Side-chain changes in a minibinder for an Alicyclobacillus KOW domain-containing protein

A methionine on a target helix lay at the centre of this site, within reach of both helices of the binder. The target was a KOW domain-containing protein from Alicyclobacillus, possibly just one domain of it, and the binder was a 64-residue minibinder. All structures and effects described here came from computation, and none were measured at the bench.

Target sequence: MARHPDLPDIGSMVEVLRGRDKGLFGIVVGFDGNRFLLIADGDKRKAERPKKKNALHVRKLPYTASDVVEALKVDGKVTNARLRYAVRQFDEMRQGMTTVATEEGGARNG

Starting binder: QELTATEQFNILFPIWFPLAAIRKRLKRELREHPERAREIKRALREVNRMLRFVSGEMKRLMNQ

Predicted complex (target, then binder):
């Protein structure tokens, strides 16, 4: 029996592993069948035209964009601005973690 | 019983941002108030320790 991959929940951040969008961080905004995710970042892949991606071609990250989950639950839609904000916050945190580590290692002077 | 990696990450993620904001403010205050440099640098060291801990945990969780 073939097993379906465990699909990331709506609102999960994912990293695209293959294709033209390789390296893109996006948010799961829907599904197409049992094997495909609908992914948007509010910029390159807008909410009104999310990218269909095979779930095996993304990596699930432990971040959930709760504002996106709430918008989809309440309105049935999510804005591109909200998607961009969520992706930008994640990216800011990621970049900020690198900066803090670098400054700690090099800048310890009394 | 145990928190998942996702649950742990989403608890830590909103904590990171206030700490980063405090660090940014302390660095600004160090520039603007050099007469208080010793105290500001002490606070900055503590905030950096907390940021290093939170960031380390989030990075570990991203790699599970």
């Amino acid at each position: 029996m073939a097993r379906h991959p465990d699909l990331p929940d709506i609102g999960s951040m994912v990293e695209v592993l293959r294709g033209r969008d390789k390296g893109l961080f996006g948010i799961v905004v829907g599904f197409d069948g049992n094997r495909f995710l609908l992914i948007a970042d509010g910029d390159k892949r807008k909410a009104e035209r999310p990218k269909k991606k095979n779930a095996l071609h993304v990596r699930k990250l432990p971040y959930t964009a709760s504002d996106v989950v709430e918008a989809l639950k309440v309105d049935g839609k999510v804005t591109n601005a909200r998607l961009r904000y969520a992706v930008r916050q994640f990216d800011e945190m990621r970049q900020g973690m690198t900066t803090v580590a670098t400054e700690e290692g090099g800048a310890r002077n009394g | 019983q145990e928190l998942t990696a996702t649950e742990q990450f989403n608890i830590l993620f909103p904590i990171w941002f206030p700490l980063a904001a405090i660090r940014k403010r302390l660095k600004r205050e160090l520039r603007e108030h050099p007469e208080r440099a010793r105290e500001i640098k002490r606070a900055l060291r503590e905030v950096n320790r907390m940021l290093r801990f939170v960031s380390g945990e989030m990075k570990r969780l991203m790699n599970q």

That methionine was target M93, surrounded at the start by binder F9, F13, W16, F17 and M58. At one end of the site, binder T6, F9, N10 and M62 met the target loop around P62. At the other, binder R23, K27 and R52 formed salt bridges with target E103 and E104. Each mutant was made from the running best and compared with it, and all substitutions were in the binder.

Mutant 1 combined A to R at position 5, R to E at position 52 and L to F at position 61, and was predicted to bind far worse. Binder R52 had paired with target E104, so a glutamate there plausibly turned attraction into repulsion. Binder A5 and L61 had only grazed target P62. No reliable complex emerged to show which substitution mattered, and the starting design was kept.

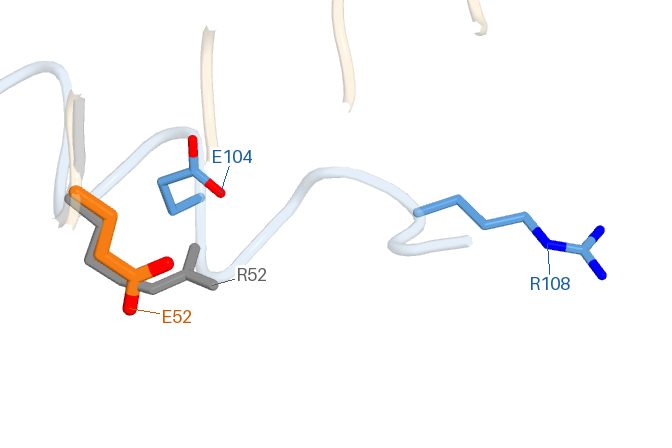
R to E at position 52 near target E104 and R108, with the old side chain gray, the new one orange and target residues blue. The close-ups each come from a single predicted structure, whose polar contacts are dashed; the description keeps to bonds found in a majority of the models.

Mutant 2, with F to M at position 17 and M to F at position 58, was predicted to bind worse. The binder's F17 ring had covered target Q89, E92 and M93, whereas methionine merely brushed Y85 and Q89. Binder F58 still met target M93 and M97, but W16 slipped off G96 and M97. A new salt bridge from binder K24 to target E92 apparently did not make up for the lost packing.

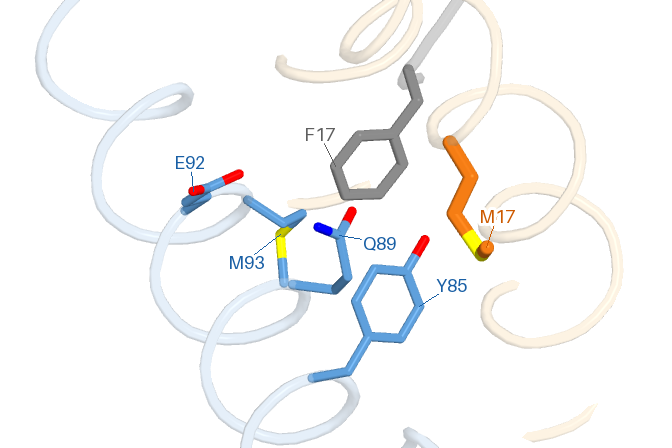
F to M at position 17, with target Y85, Q89, E92 and M93.

Mutant 3 carried F to D at position 9, K to E at position 41 and S to K at position 55. Its predicted binding was far worse, and its placement on the target was uncertain. Binder F9 had rested on target P62, Y63 and M93, and S55 on M97, while K41 had no lasting partner. Burying charges against those largely nonpolar surfaces was probably costly.

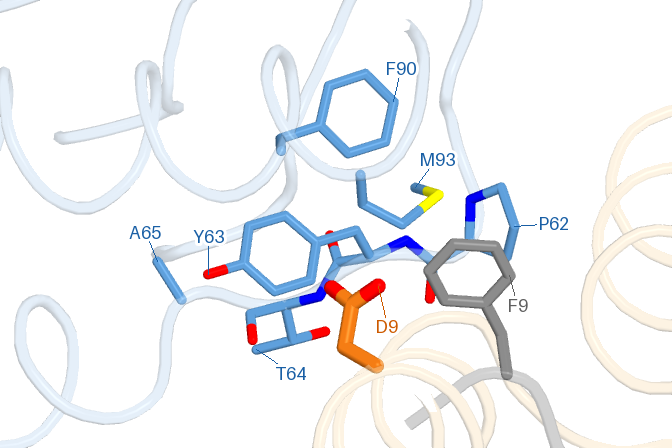
F to D at position 9, overlaid on the earlier pose near target P62, Y63, F90 and M93.

Mutant 4 paired W to F at position 16 with S to M at position 55 and was predicted to bind far better. The smaller ring of binder F16 still covered target M93, G96 and M97, while M55 reached beyond M97 to V100. Binder R23 added a salt bridge to target E104 and binder M62 picked up target F90, although T6 left the target loop. Methionine probably filled space that serine had left empty, but neither substitution was tested alone. Both were carried forward in the new running best.

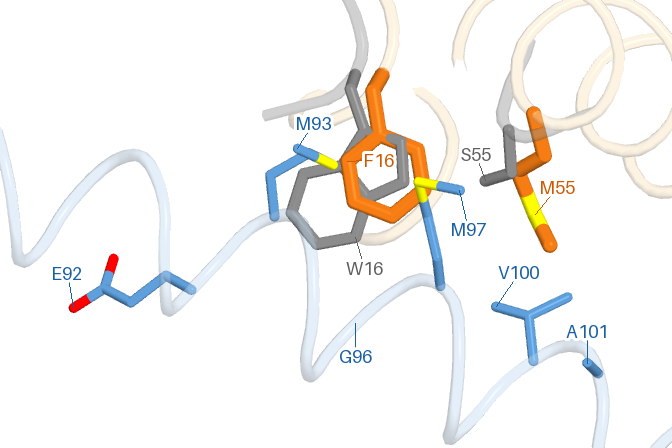
W to F at position 16 and S to M at position 55, with target M93, G96, M97 and V100.

Mutant 5 had K to R at position 27, L to G at position 61 and M to G at position 62, and was predicted to bind far worse. Arginine could in principle have kept the salt bridge to target E103, so the glycines were the likelier problem. They removed the side chain that binder M62 had laid against target P62, F90 and M93, and may have frayed the helix end. The model could not settle on a complex.

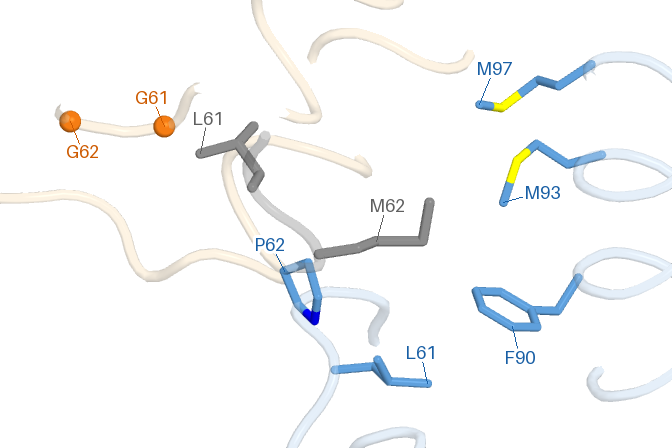
L to G at position 61 and M to G at position 62, overlaid on the earlier pose near target P62, F90 and M93.

Mutant 6 brought together F to Y at position 9, F to W at position 17 and M to R at position 55. Binding was predicted to be far worse, with no trustworthy binding mode. Larger rings may have crowded target P62 and Y63 at one position and E92 and M93 at the other. Arginine also put a charge where binder M55 had covered target M97 and V100.

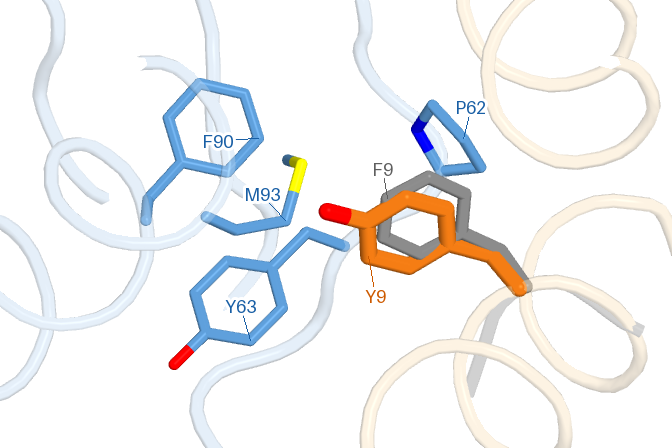
F to Y at position 9, overlaid on the earlier pose near target P62, Y63, F90 and M93.

Mutant 7, with A to G at position 5, F to Y at position 9 and L to Q at position 61, was predicted to bind far worse and could not be placed reliably. Binder A5 and L61 had hardly met target P62, which cast suspicion on the tyrosine, whose hydroxyl may have lacked room beside target P62 and Y63. A loss of helix stability from the glycine was also possible.

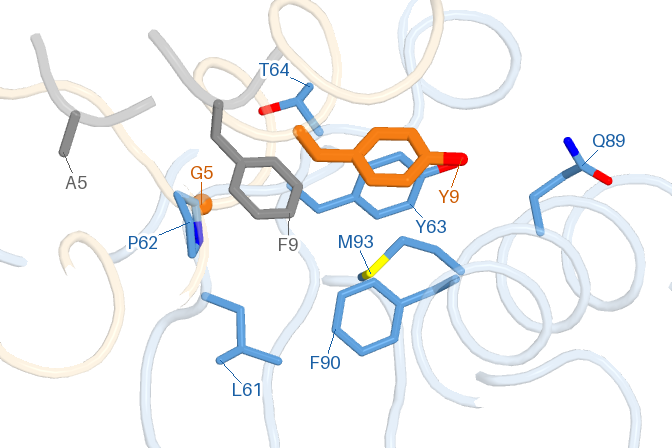
F to Y at position 9 and A to G at position 5, overlaid on the earlier pose near target P62, Y63 and F90.

Mutant 8 introduced Q to H at position 1, F to M at position 13 and K to S at position 59, and was predicted to bind better. Binder M13 kept the phenylalanine's partners, target Y63, Q89, F90 and M93. Binder H1 stayed clear of the target, and S59 largely gave up the lysine's contact with target M97. Meanwhile binder F9 gained target F90, and T6 returned to target P62 with a hydrogen bond to its backbone. The flexible methionine may have let its neighbours settle closer. All three substitutions entered the running best.

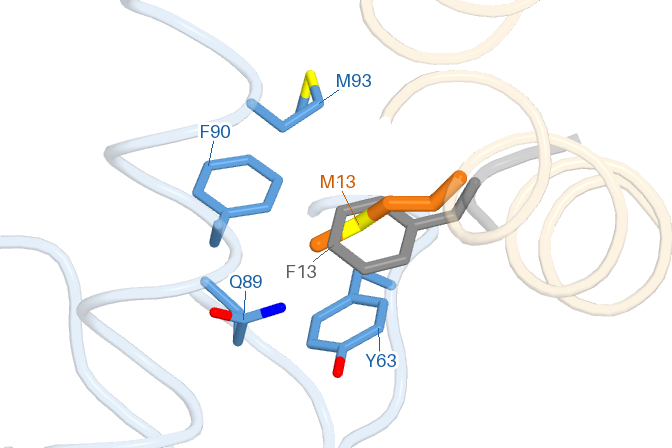
F to M at position 13, with target Y63, Q89, F90 and M93.

Mutant 9 took F to H at position 9, F to L at position 16 and S to T at position 59. The prediction was for far worse binding, without a dependable structure. Histidine was more polar than the ring that had lain on target P62, Y63, F90 and M93, and leucine may have lacked the flat face needed over target G96. Binder S59 had been peripheral.

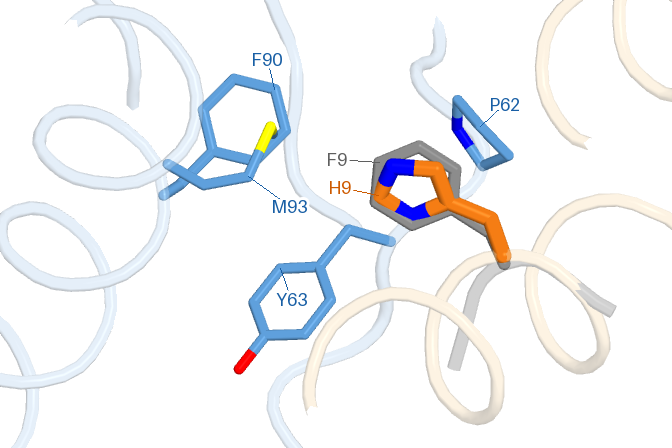
F to H at position 9, overlaid on the earlier pose near target P62, Y63, F90 and M93.

Mutant 10 contained M to Q at position 13, R to Q at position 23 and M to L at position 62, and was predicted to bind far worse. Glutamine put a polar group where binder M13 had met target F90 and M93, and it removed the charge by which binder R23 had paired with target E103 and E104. With the complex unresolved, the fit of leucine against target P62 and F90 could not be judged.

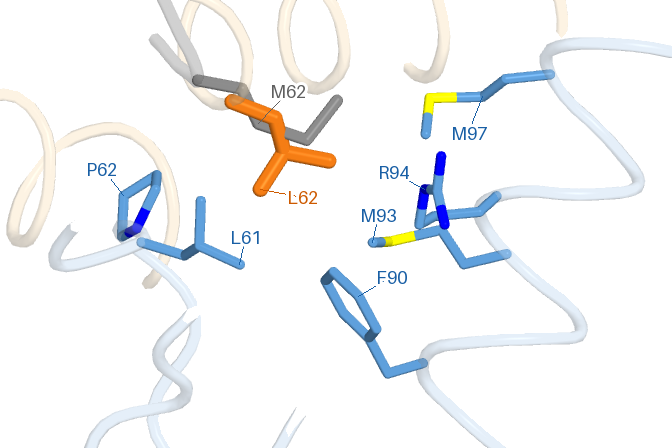
M to L at position 62, with target P62, F90, M93 and R94.

Mutant 11, with F to W at position 9, R to S at position 23 and N to Q at position 48, was predicted to bind far worse and gave no convincing complex. Tryptophan may have been too large for the space between target P62 and F90. Serine could not replace the salt bridges of binder R23, and lengthening binder N48 may have disturbed its hydrogen bond to target E104.

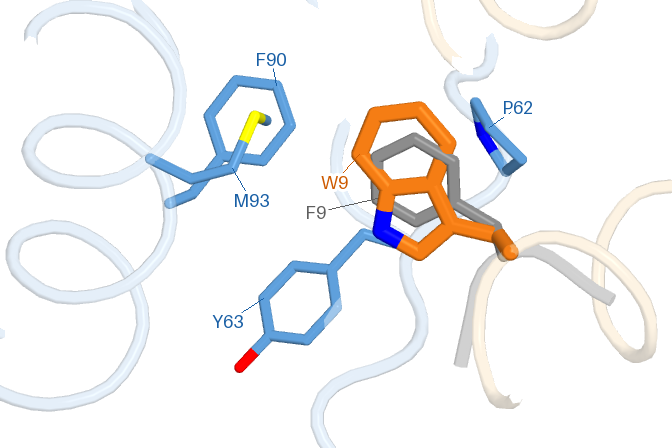
F to W at position 9, with target P62, Y63, F90 and M93.

Mutant 12 made the substitutions M to I at position 13, F to Y at position 16 and M to N at position 62. It was predicted to bind far worse, and its orientation was left in doubt. Branched isoleucine may have fitted poorly between target Y63 and M93. The other two substitutions added polar groups where binder F16 had covered target M93, G96 and M97, and binder M62 had covered target P62 and F90.

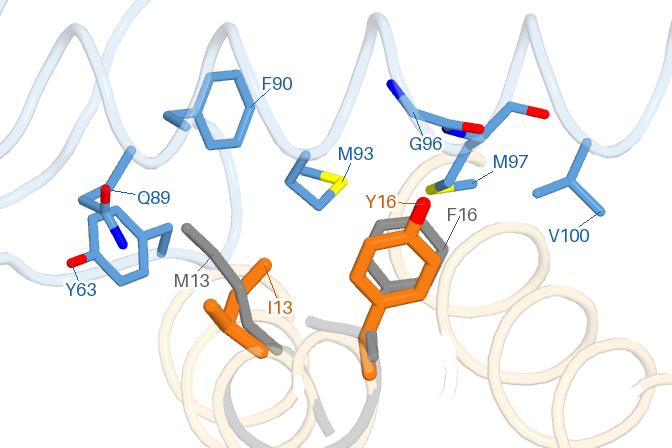
F to Y at position 16 and M to I at position 13, overlaid on the earlier pose near target Y63, M93, G96 and M97.

Mutant 13 combined T to F at position 6, F to L at position 9 and M to W at position 13, and far worse binding was predicted. Phenylalanine could not reproduce the hydrogen bonds from binder T6 to target K60 and the P62 backbone. Shrinking position 9 while enlarging position 13 probably spoiled the fit around target Y63 and F90, though no firm structure was available to check.

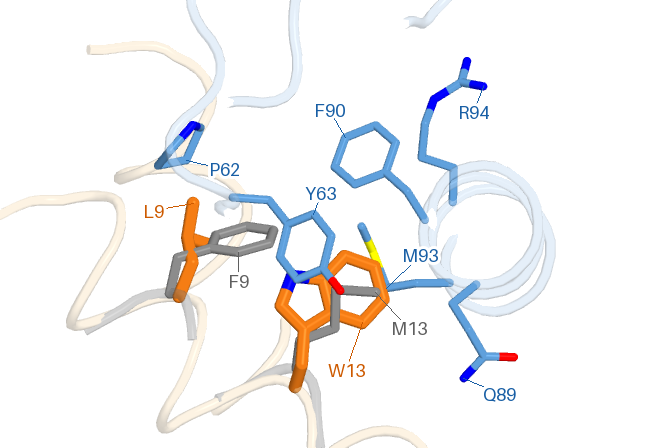
M to W at position 13 and F to L at position 9, overlaid on the earlier pose near target P62, Y63, F90 and M93.

Mutant 14 had N to H at position 10, P to K at position 18 and M to I at position 58, and was predicted to bind better. Binder H10 kept the asparagine's hydrogen bond to the target T64 backbone and added packing against Y63 and T64. Binder I58 met target M93 and M97, as methionine had. Binder K18 made no lasting contact, but removing a proline may have steadied the first helix. The credit could not be divided, and all three were carried into the running best.

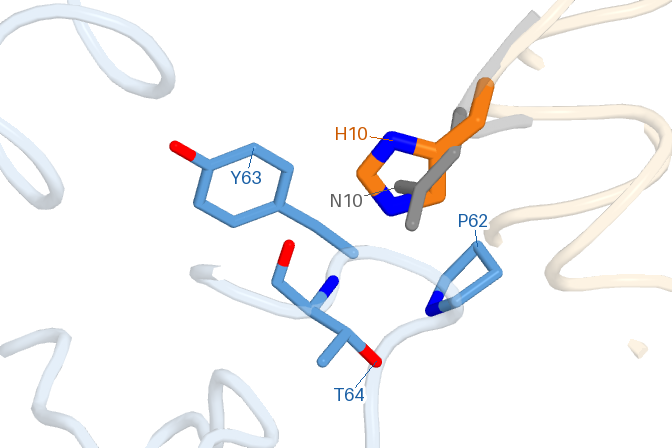
N to H at position 10, with target P62, Y63 and T64.

Mutant 15, with F to K at position 17 and M to N at position 55, was predicted to bind far worse. Binder K17 only skimmed target Q89, abandoning E92 and M93 despite the nearby negative charge. Binder N55 stayed on target M97 and hydrogen-bonded to its backbone, but no longer reached V100 or A101. The new bond seemed a poor trade for the lost nonpolar coverage.

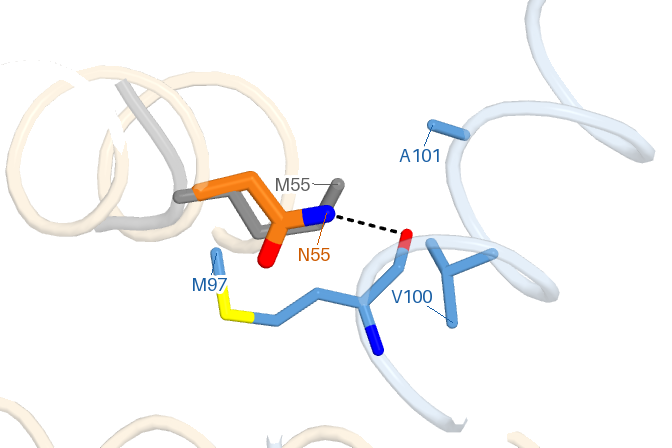
M to N at position 55, with target M97, V100 and A101.

Mutant 16 paired F to V at position 9 with M to F at position 55, and its predicted binding was far worse. Binder V9 kept target P62 but fell short of Y63, F90 and M93. Binder F55 lay on target M93 and M97, leaving V100 and A101, and F16 lost target G96. Both new side chains were hydrophobic, which suggested that reach and shape mattered too.

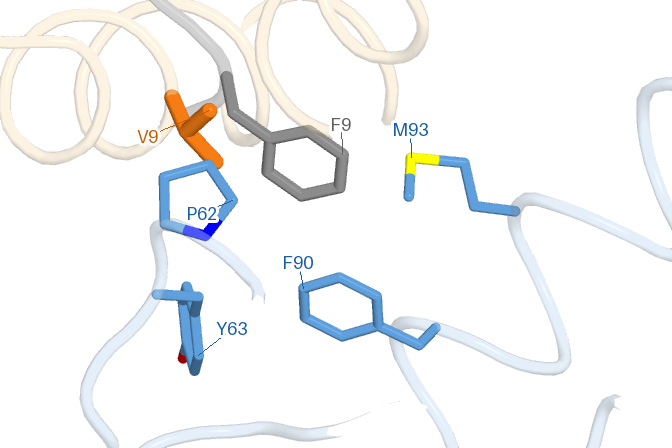
F to V at position 9, with target P62, Y63, F90 and M93.

Mutant 17 carried F to W at position 9, R to Y at position 23 and M to L at position 62. It was predicted to bind far worse, with no credible arrangement of the two chains. As in mutant 11, possible crowding near target P62 and F90 came together with the loss of the binder's charge beside target E103 and E104. The leucine's share was unclear.

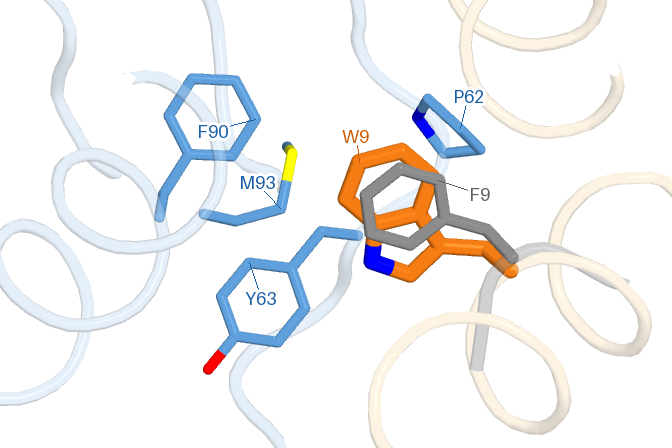
F to W at position 9, with target P62, Y63, F90 and M93.

Mutant 18, with H to L at position 10, N to K at position 48 and M to L at position 62, was predicted to bind worse. Binder L10 still touched target Y63 but lost T64 and its hydrogen bond. Binder L62 kept target P62, F90 and the backbone bond to R59, but missed R94, and binder L51 came off target V100. A salt bridge from binder K48 to target E104 replaced a hydrogen bond and apparently did not offset these losses.

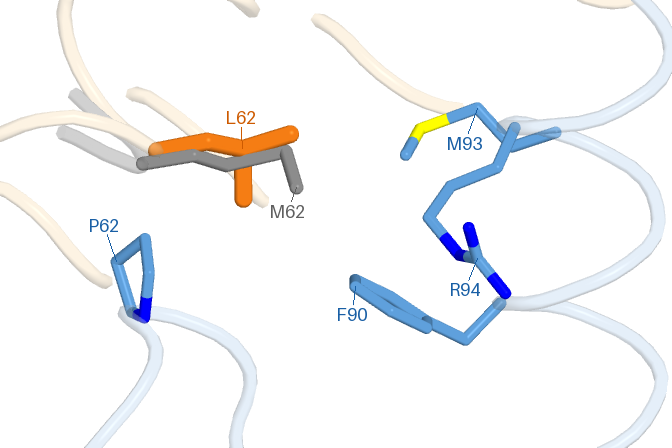
M to L at position 62, with target P62, F90, M93 and R94.

The best design overall was mutant 14, which included the substitutions from mutants 4 and 8. It had a confidently modelled interface and was predicted to bind far better than the start.

Final binder: HELTATEQFHILMPIFFKLAAIRKRLKRELREHPERAREIKRALREVNRMLRFVMGEISRLMNQ

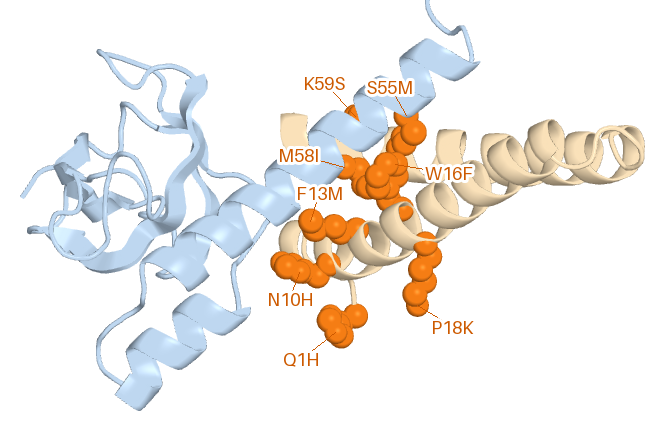
The final complex, with the target pale blue, the binder pale orange and side chains that differ from the start as orange spheres.

Because substitutions always came in groups, the preferences at single positions were inferences. The predictions favored a closely fitted nonpolar core around target F90, M93 and M97, with phenylalanine at binder positions 9, 16 and 17, flexible methionine at 13, 55 and 62, and isoleucine at 58. Position 9 looked especially demanding, since every mutant that changed it was predicted to bind far worse. Position 55 appeared to need a long, slim side chain that reached target V100 and A101.

At the edges, the predictions favored binder T6 and H10 against the target loop, with H10 providing both packing and a hydrogen bond to the T64 backbone. They also favored keeping binder R23 and K27, supported by N48, opposite target E103 and E104. They argued against charged or polar groups in the core, oversized rings, glycines at the end of the second helix, and giving up nonpolar packing for an extra salt bridge or hydrogen bond.